Researcher: The target is an ImmA/IrrE family metallo-endopeptidase from the Terrabacteria group, possibly just one domain, and the binder is a nanobody.

Target: MREASEIELIWAENLPDGVLGATNGKQIWLSSKQFQTERRCTLTHELVHIELGHDGCQPVAVEKQVCVEAARRLITIDQLRTWLPWALSMEELAECLWVDEDTLKARLENLTAEELQELSTVLSD

Starting design: QVQLQESGGGLVQPGGSLRLSCAASGTNFYLNVVGWYRQAPGKERELVASIFLNDRTNYAESVEGRFTISRDNVKNTLYLQMNSLKPEDTAMYYCRDTRHDSWGQGTQVTVSS

Backbone model:
């Protein structure tokens, strides 16, 4: 398994429409047309591809798994316990966690039963 | 400040149905554990149903299979669909966000022949 420090990051203006990032296992292309928060989420997504040995287009189900795994890395249960009690909206919670809303949605929709219990306990005092 | 307004109560015959609503401001129902509670005369307030993320629900045994909790995140509104009502369901019904101490005025449900 190669370390992330050996991966080349390339900013691109000419990625296909709707493509925010891509990887071939050694290089990561990131769209220069996305905000800093989105860049962070896209980078993590591509790093997950690299760790899983993906070197091209993946089926929709695999891409969904990658999104969920990236969301788990970007948003820990401890961070959710910290910020969820203070947030008044999805937008505010995403800002506190420094992720885009799609990443936050992926995390919240894929909480384990144990994680749900932990969060419900925090919100009940 | 959280404000909660219950509605939809009334008088029904046994076996009837009602749909309770709770409109909220000052809180986000989606991001919290929210629920319905009831208090019958001479009894303590009890949890009827609650809902949390991923539509994780919890029901009191006495209402399971007859009541359905739901919410509309756009309207920030909580619902309780009450079917196959029994006289023992007669109570004042309250909605609550579990991390806030405030209660609304409630809505009366009376089930009698």
């Amino acid at each position: 398994m190669r370390e992330a420090s050996e991966i080349e990051l390339i900013w691109a203006e000419n990625l296909p429409d709707g493509v925010l990032g891509a990887t071939n296992g050694k290089q990561i292309w990131l769209s220069s047309k996305q905000f800093q928060t989105e860049r962070r989420c896209t980078l993590t997504h591509e790093l997950v591809h690299i760790e899983l040995g993906h070197d091209g287009c993946q089926p929709v189900a695999v891409e969904k798994q990658v999104c969920v795994e990236a969301a788990r890395r970007l948003i820990t249960i401890d961070q959710l316990r910290t910020w969820l009690p203070w947030a008044l909206s999805m937008e505010e919670l995403a800002e506190c966690l420094w992720v885009d809303e799609d990443t936050l949605k992926a995390r919240l929709e894929n909480l384990t039963a144990e994680e749900l219990q932990e969060l419900s306990t925090v919100l009940s005092d | 400040q959280v404000q909660l307004q219950e509605s939809g109560g009334g008088l029904v015959q046994p076996g009837g149905s009602l749909r309770l609503s709770c409109a909220a401001s000052g809180t986000n129902f989606y991001l919290n554990v929210v629920g319905w509670y009831r208090q019958a005369p001479g009894k303590e307030r009890e949890l009827v149903a609650s809902i949390f993320l991923n539509d994780r629900t919890n029901y009191a045994e006495s209402v399971e299979g007859r009541f359905t909790i739901s919410r509309d995140n756009v309207k920030n509104t909580l619902y309780l669909q009450m079917n196959s009502l029994k006289p023992e369901d007669t109570a004042m019904y309250y909605c609550r966000d579990t991390r806030h101490d405030s209660w609304g005025q409630g809505t009366q449900v009376t089930v009698s022949s």

How does it sit?

Modeller: All structures and binding effects here are computed, not measured, and numbering is sequential along each chain. In CDR1, Tyr30 and Leu31 meet target Met90, and Val33 touches target Ser120. In CDR2, Phe52 lies against target Leu116, Leu119, Ser120 and Leu123, while Asn54 and Arg56 form hydrogen bonds. In CDR3, Arg99 bonds to the backbone of target Leu84 and Pro85.

Researcher: Do the binder edits p.Tyr30Ile, p.Arg56Asn and p.Arg99Val enhance binding?

Modeller: No, predicted binding drops sharply, and no reliable pose emerges. Both hydrogen-bonding arginines go, along with the ring against target Met90, so the blame cannot be assigned.

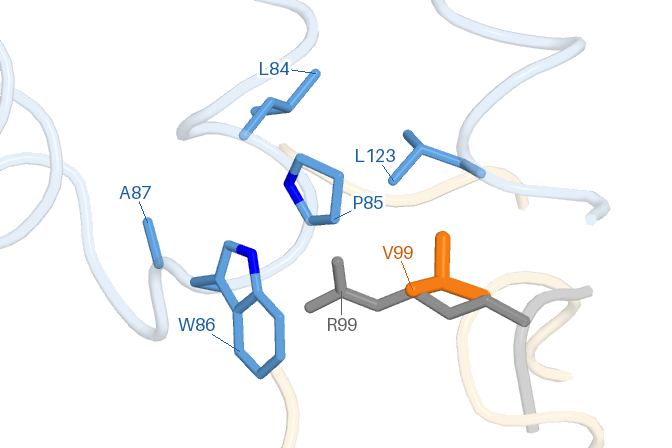
p.Arg99Val on the earlier pose near target Leu84 and Pro85, with the old side chain gray, the new orange and target residues blue. The close-ups each come from a single predicted structure, whose polar contacts are dashed; the text counts only contacts that most of the models share.

Researcher: Does p.Arg99Asn alone help or hurt?

Modeller: It hurts badly in the prediction, leaving the placement uncertain. In this design, the shorter asparagine may be unable to replace arginine's bonds to the target backbone.

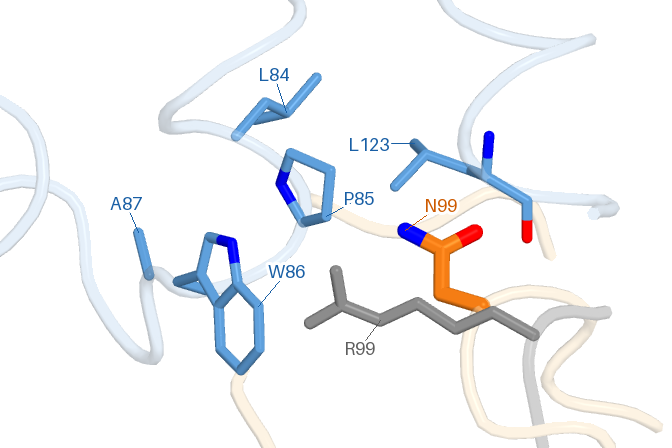
p.Arg99Asn on the earlier pose, near target Leu84, Pro85 and Leu123.

Researcher: Would it bind better or worse after p.Tyr30Met, p.Leu31Arg and p.Phe52His?

Modeller: Much worse, the model suggests, with no dependable pose. Leu31 and Phe52 both touched target leucines, which plausibly suit charged or polar replacements poorly.

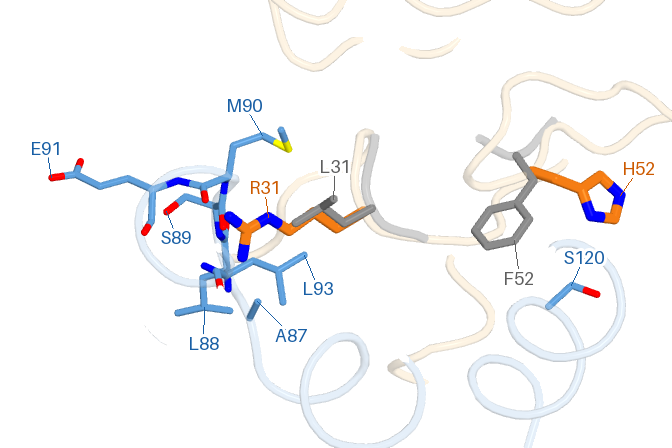
p.Leu31Arg and p.Phe52His on the earlier pose, near target Met90 and Ser120.

Researcher: True or false: p.Asn28Asp, p.Val33Leu and p.Arg56Tyr would cost some binding.

Modeller: False; predicted binding gains greatly, and this becomes the incumbent. Leu33 reaches beyond target Ser120 to Leu123 and Ser124. Tyr56 gives up arginine's hydrogen bonds but still rests on target Leu116 and Gln117. Asp28 has no steady contact. Broader packing on this helix may explain the gain, though no edit is isolated.

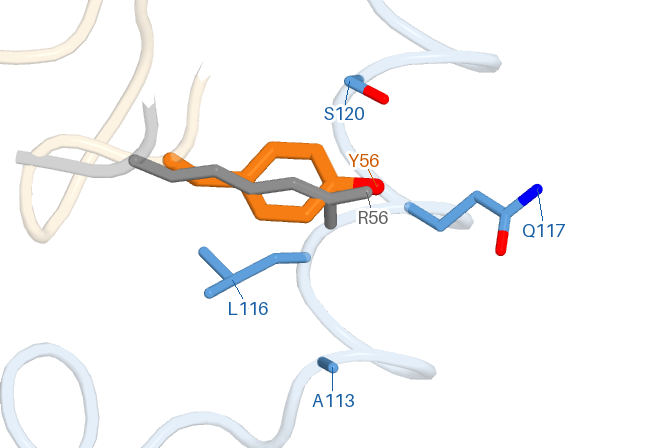
p.Arg56Tyr beside target Leu116 and Gln117.

Researcher: Is the incumbent with p.Leu31Phe, p.Leu53Lys and p.Arg99Ser predicted to bind more strongly?

Modeller: No, it appears to bind far more weakly, and its pose is unresolved. Leu53 only grazed target leucines, but lysine could bring a charge near them. Extra bulk at 31, or losing Arg99's backbone bonds, might also matter.

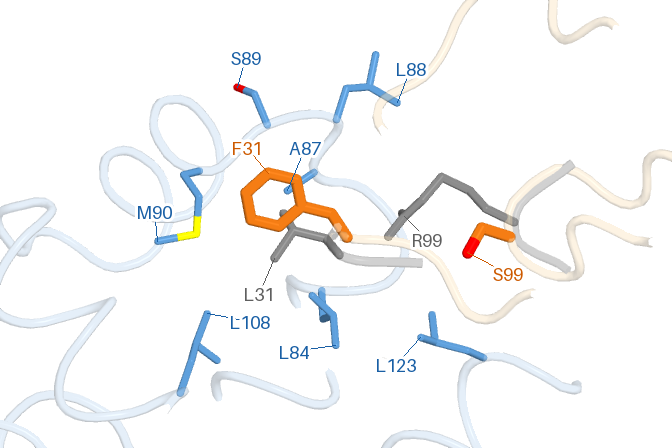
p.Leu31Phe and p.Arg99Ser on the earlier pose, near target Leu84 and Met90.

Researcher: Are p.Leu33Trp, p.Tyr56Arg and p.Arg99Glu an upgrade?

Modeller: No, a steep predicted downgrade, without a trustworthy pose. Tryptophan may crowd the target helix where Leu33 fitted, and glutamate cannot donate the hydrogen bonds Arg99 gave to target backbone carbonyls.

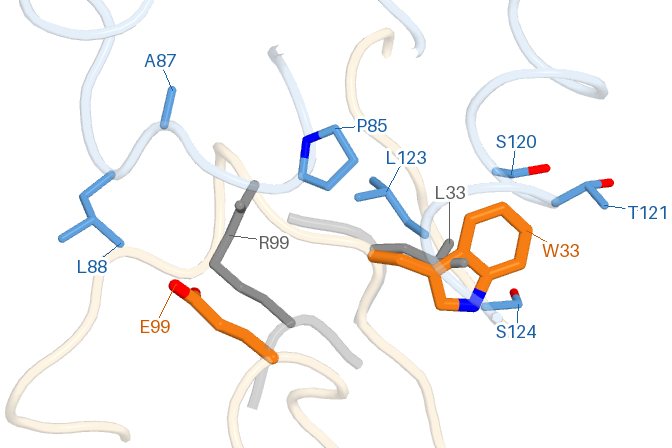
p.Leu33Trp and p.Arg99Glu on the earlier pose, near target Pro85, Ser120 and Leu123.

Researcher: Does p.Arg99Asn enhance binding in the present incumbent?

Modeller: Yes, it enhances predicted binding and is carried forward. Arginine bonded to the backbone of target Leu84, Pro85 and Ala87; asparagine keeps the Leu84 bond and touches target Leu123. Binder Thr27 and Asp28 also gain bonds to target Leu88's backbone. The same edit was damaging in the starting design, so perhaps the intervening edits hold the binder well enough for a shorter side chain to let CDR1 settle closer.

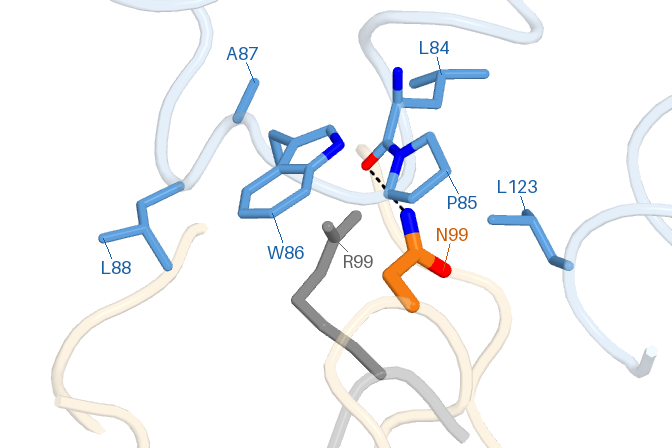
p.Arg99Asn beside target Leu84, Pro85 and Leu123.

Researcher: Does p.Leu33Ile help or hurt?

Modeller: It hurts predicted binding. Both isomers touch target Ser120 and Leu123, so their contacts don't explain it. Binder Thr98 does lose target Leu123, hinting that branching near the backbone disturbs the local fit.

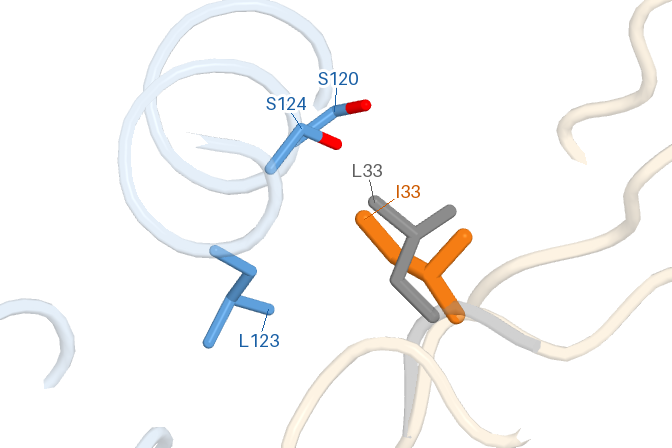
p.Leu33Ile beside target Ser120, Leu123 and Ser124.

Researcher: Better or worse after p.Tyr30Trp, p.Leu31Gly and p.Leu33Ile?

Modeller: Far worse, apparently, and the model finds no convincing pose. Ile33 was already unfavorable alone. Glycine also removes the side chain against target Ser89 and Met90, while tryptophan adds bulk next door.

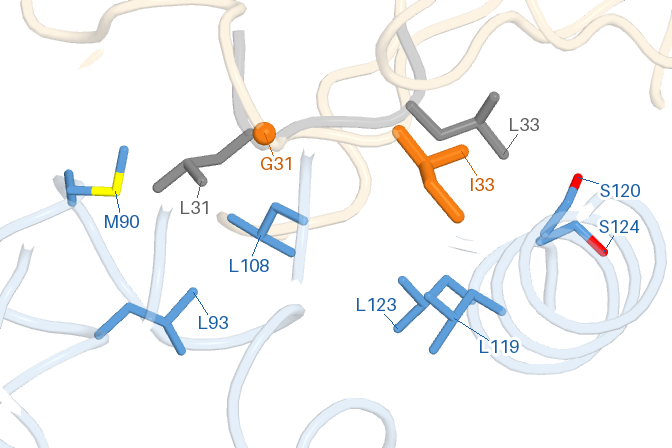
p.Leu33Ile and p.Leu31Gly near target Met90, Ser120 and Leu123.

Researcher: True or false: p.Asn54Asp would cost some binding.

Modeller: True, some predicted binding is lost. Asn54 bonded to target Leu108's backbone and touched target Glu109, whereas aspartate holds no steady contact. It is nearly the same shape, but lacks the amide donor and may be repelled by that glutamate.

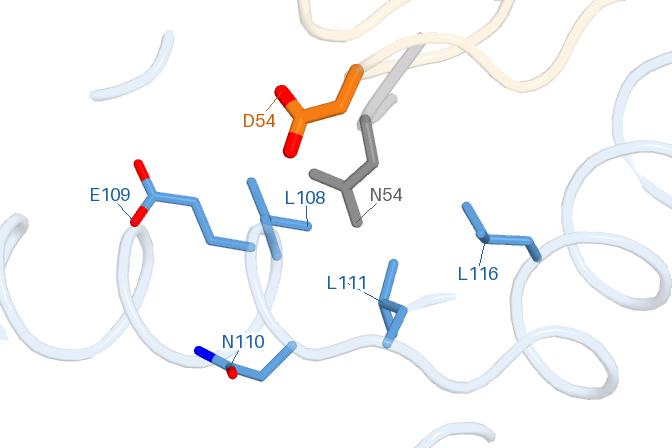
p.Asn54Asp beside target Leu108 and Glu109.

Researcher: Is a design with p.Leu31Phe, p.Leu33Val and p.Tyr56Val predicted to bind more strongly?

Modeller: No, it appears far weaker. Phe31 touches more of the target than leucine did, but Val33 loses target Ser120, Val56 merely brushes target Leu116, and binder Asn54 loses its backbone bond. Thinner coverage of the helix may outweigh any gain at 31.

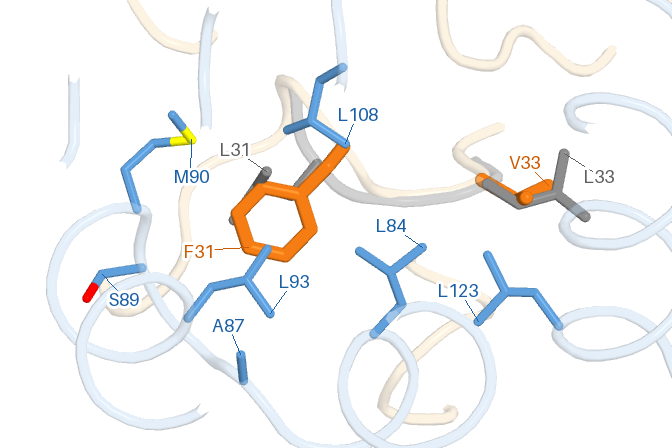
p.Leu31Phe and p.Leu33Val near target Met90, Leu93 and Leu123.

Researcher: Are p.Thr27Ile, p.Asp28Leu and p.Leu31Gln an upgrade?

Modeller: No, a large predicted downgrade, with the pose in doubt. Thr27 and Asp28 bonded to the target backbone at Leu88 and Met90. The edits strip polar side chains from those positions and put one at hydrophobic position 31, probably a mismatch both ways.

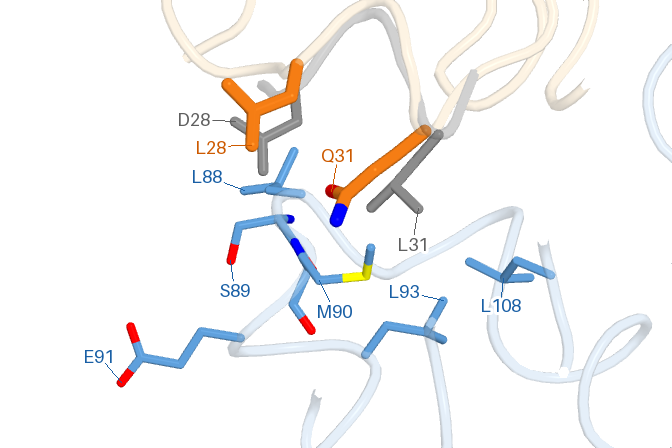
p.Leu31Gln and p.Asp28Leu on the earlier pose, near target Leu88, Ser89 and Met90.

Researcher: Do p.Tyr30Arg, p.Phe52Met and p.Asn54Tyr enhance binding?

Modeller: No, they reduce predicted binding, and the binder sits differently. Position 30 moves from target Met90 to Leu123, and position 52 leaves the target's Leu116 helix for Leu108 and Glu109. Tyr54 lands on the target loop around Ala87. These new contacts seemingly fail to repay the old ones.

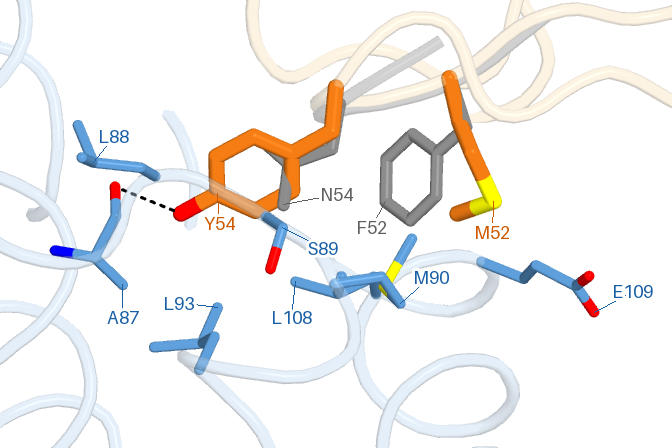
p.Asn54Tyr and p.Phe52Met, with the old binder laid onto the new pose, near target Ala87, Met90 and Leu108.

Researcher: Does p.Phe52Ser help or hurt?

Modeller: It hurts predicted binding severely, and no credible pose remains. The ring covered target Leu116, Leu119, Ser120 and Leu123. Small, polar serine presumably leaves that greasy surface unfilled.

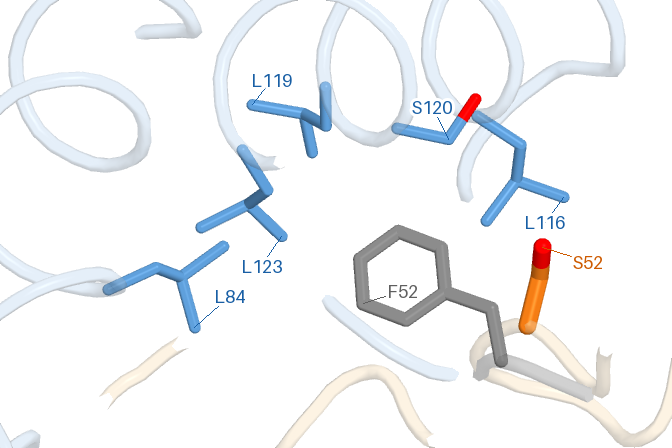
p.Phe52Ser on the earlier pose, near target Leu116, Leu119 and Leu123.

Researcher: Better or worse after p.Tyr30Gln, p.Tyr56Arg and p.His100Glu?

Modeller: Much worse, by prediction, with no secure placement. Rings vanish from beside target Met90, Leu116 and Leu88, and glutamate may not sustain His100's bond to target Ala87's backbone. Their separate effects are unknown.

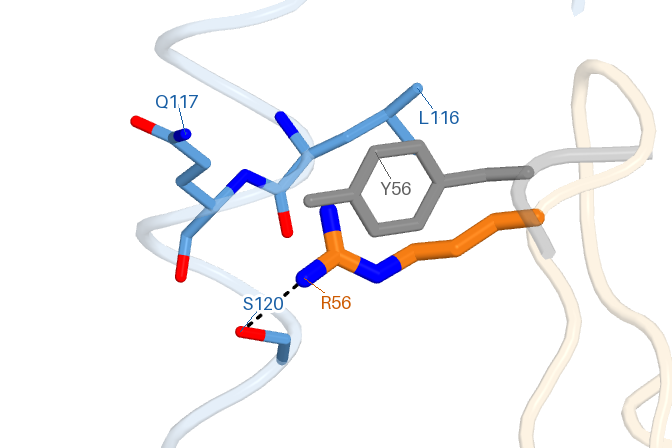
p.Tyr56Arg beside target Leu116, Gln117 and Ser120.

Researcher: True or false: p.Leu31Met, p.Thr98Leu and p.Asp101Asn would cost some binding.

Modeller: False; predicted binding improves, and all three are kept. Leu31 touched target Ser89 and Met90, and methionine adds Ala87, Leu88 and Leu93. Position 98 trades target Leu123 for Ser124, while 101 has no steady contact before or after. A flexible chain following the target loop is a plausible explanation, but the credit cannot be divided.

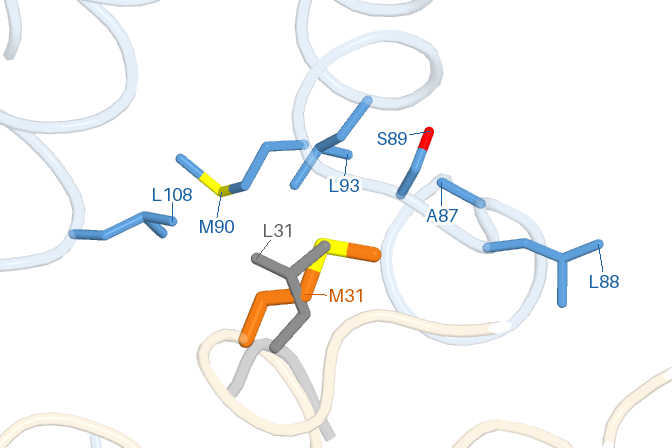
p.Leu31Met beside target Ala87, Leu88, Ser89, Met90 and Leu93.

Researcher: Which design is best overall?

Modeller: That one, with a confidently modelled interface and far better predicted binding than the start. It carries p.Asn28Asp, p.Leu31Met, p.Val33Leu, p.Arg56Tyr, p.Thr98Leu, p.Arg99Asn and p.Asp101Asn.

Final design: QVQLQESGGGLVQPGGSLRLSCAASGTDFYMNLVGWYRQAPGKERELVASIFLNDYTNYAESVEGRFTISRDNVKNTLYLQMNSLKPEDTAMYYCRDLNHNSWGQGTQVTVSS

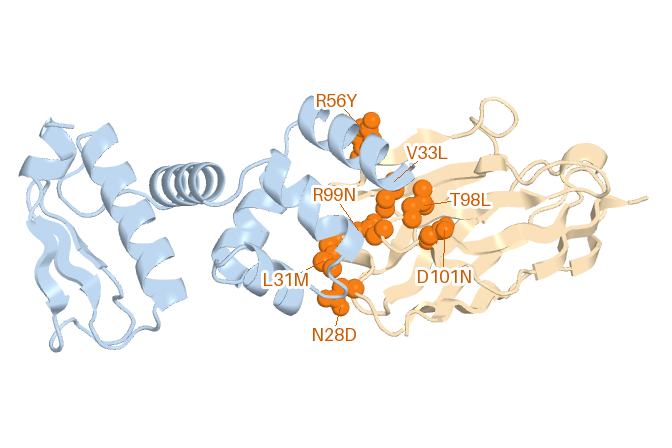
The final complex, with the target pale blue, the binder pale orange and side chains changed from the start as orange spheres.

Researcher: What does this target want from a binder?

Modeller: The predictions favor hydrophobic cover on the target helix from Leu116 to Ser124, supplied by binder Phe52, Leu33 and Tyr56. Around target Met90, they favor a flexible hydrophobic residue at binder position 31, with Tyr30 alongside. They also favor polar partners for the target backbone: Asn54 for Leu108, Thr27 and Asp28 for the Leu88 loop, His100 for Ala87, and Asn99 for Leu84, although Asn99 helped only after other edits.

Single edits argue against serine at 52, isoleucine at 33 and aspartate at 54. Combined edits suggest, less firmly, avoiding glycine or polar residues at 31 and greasy ones at 27 and 28.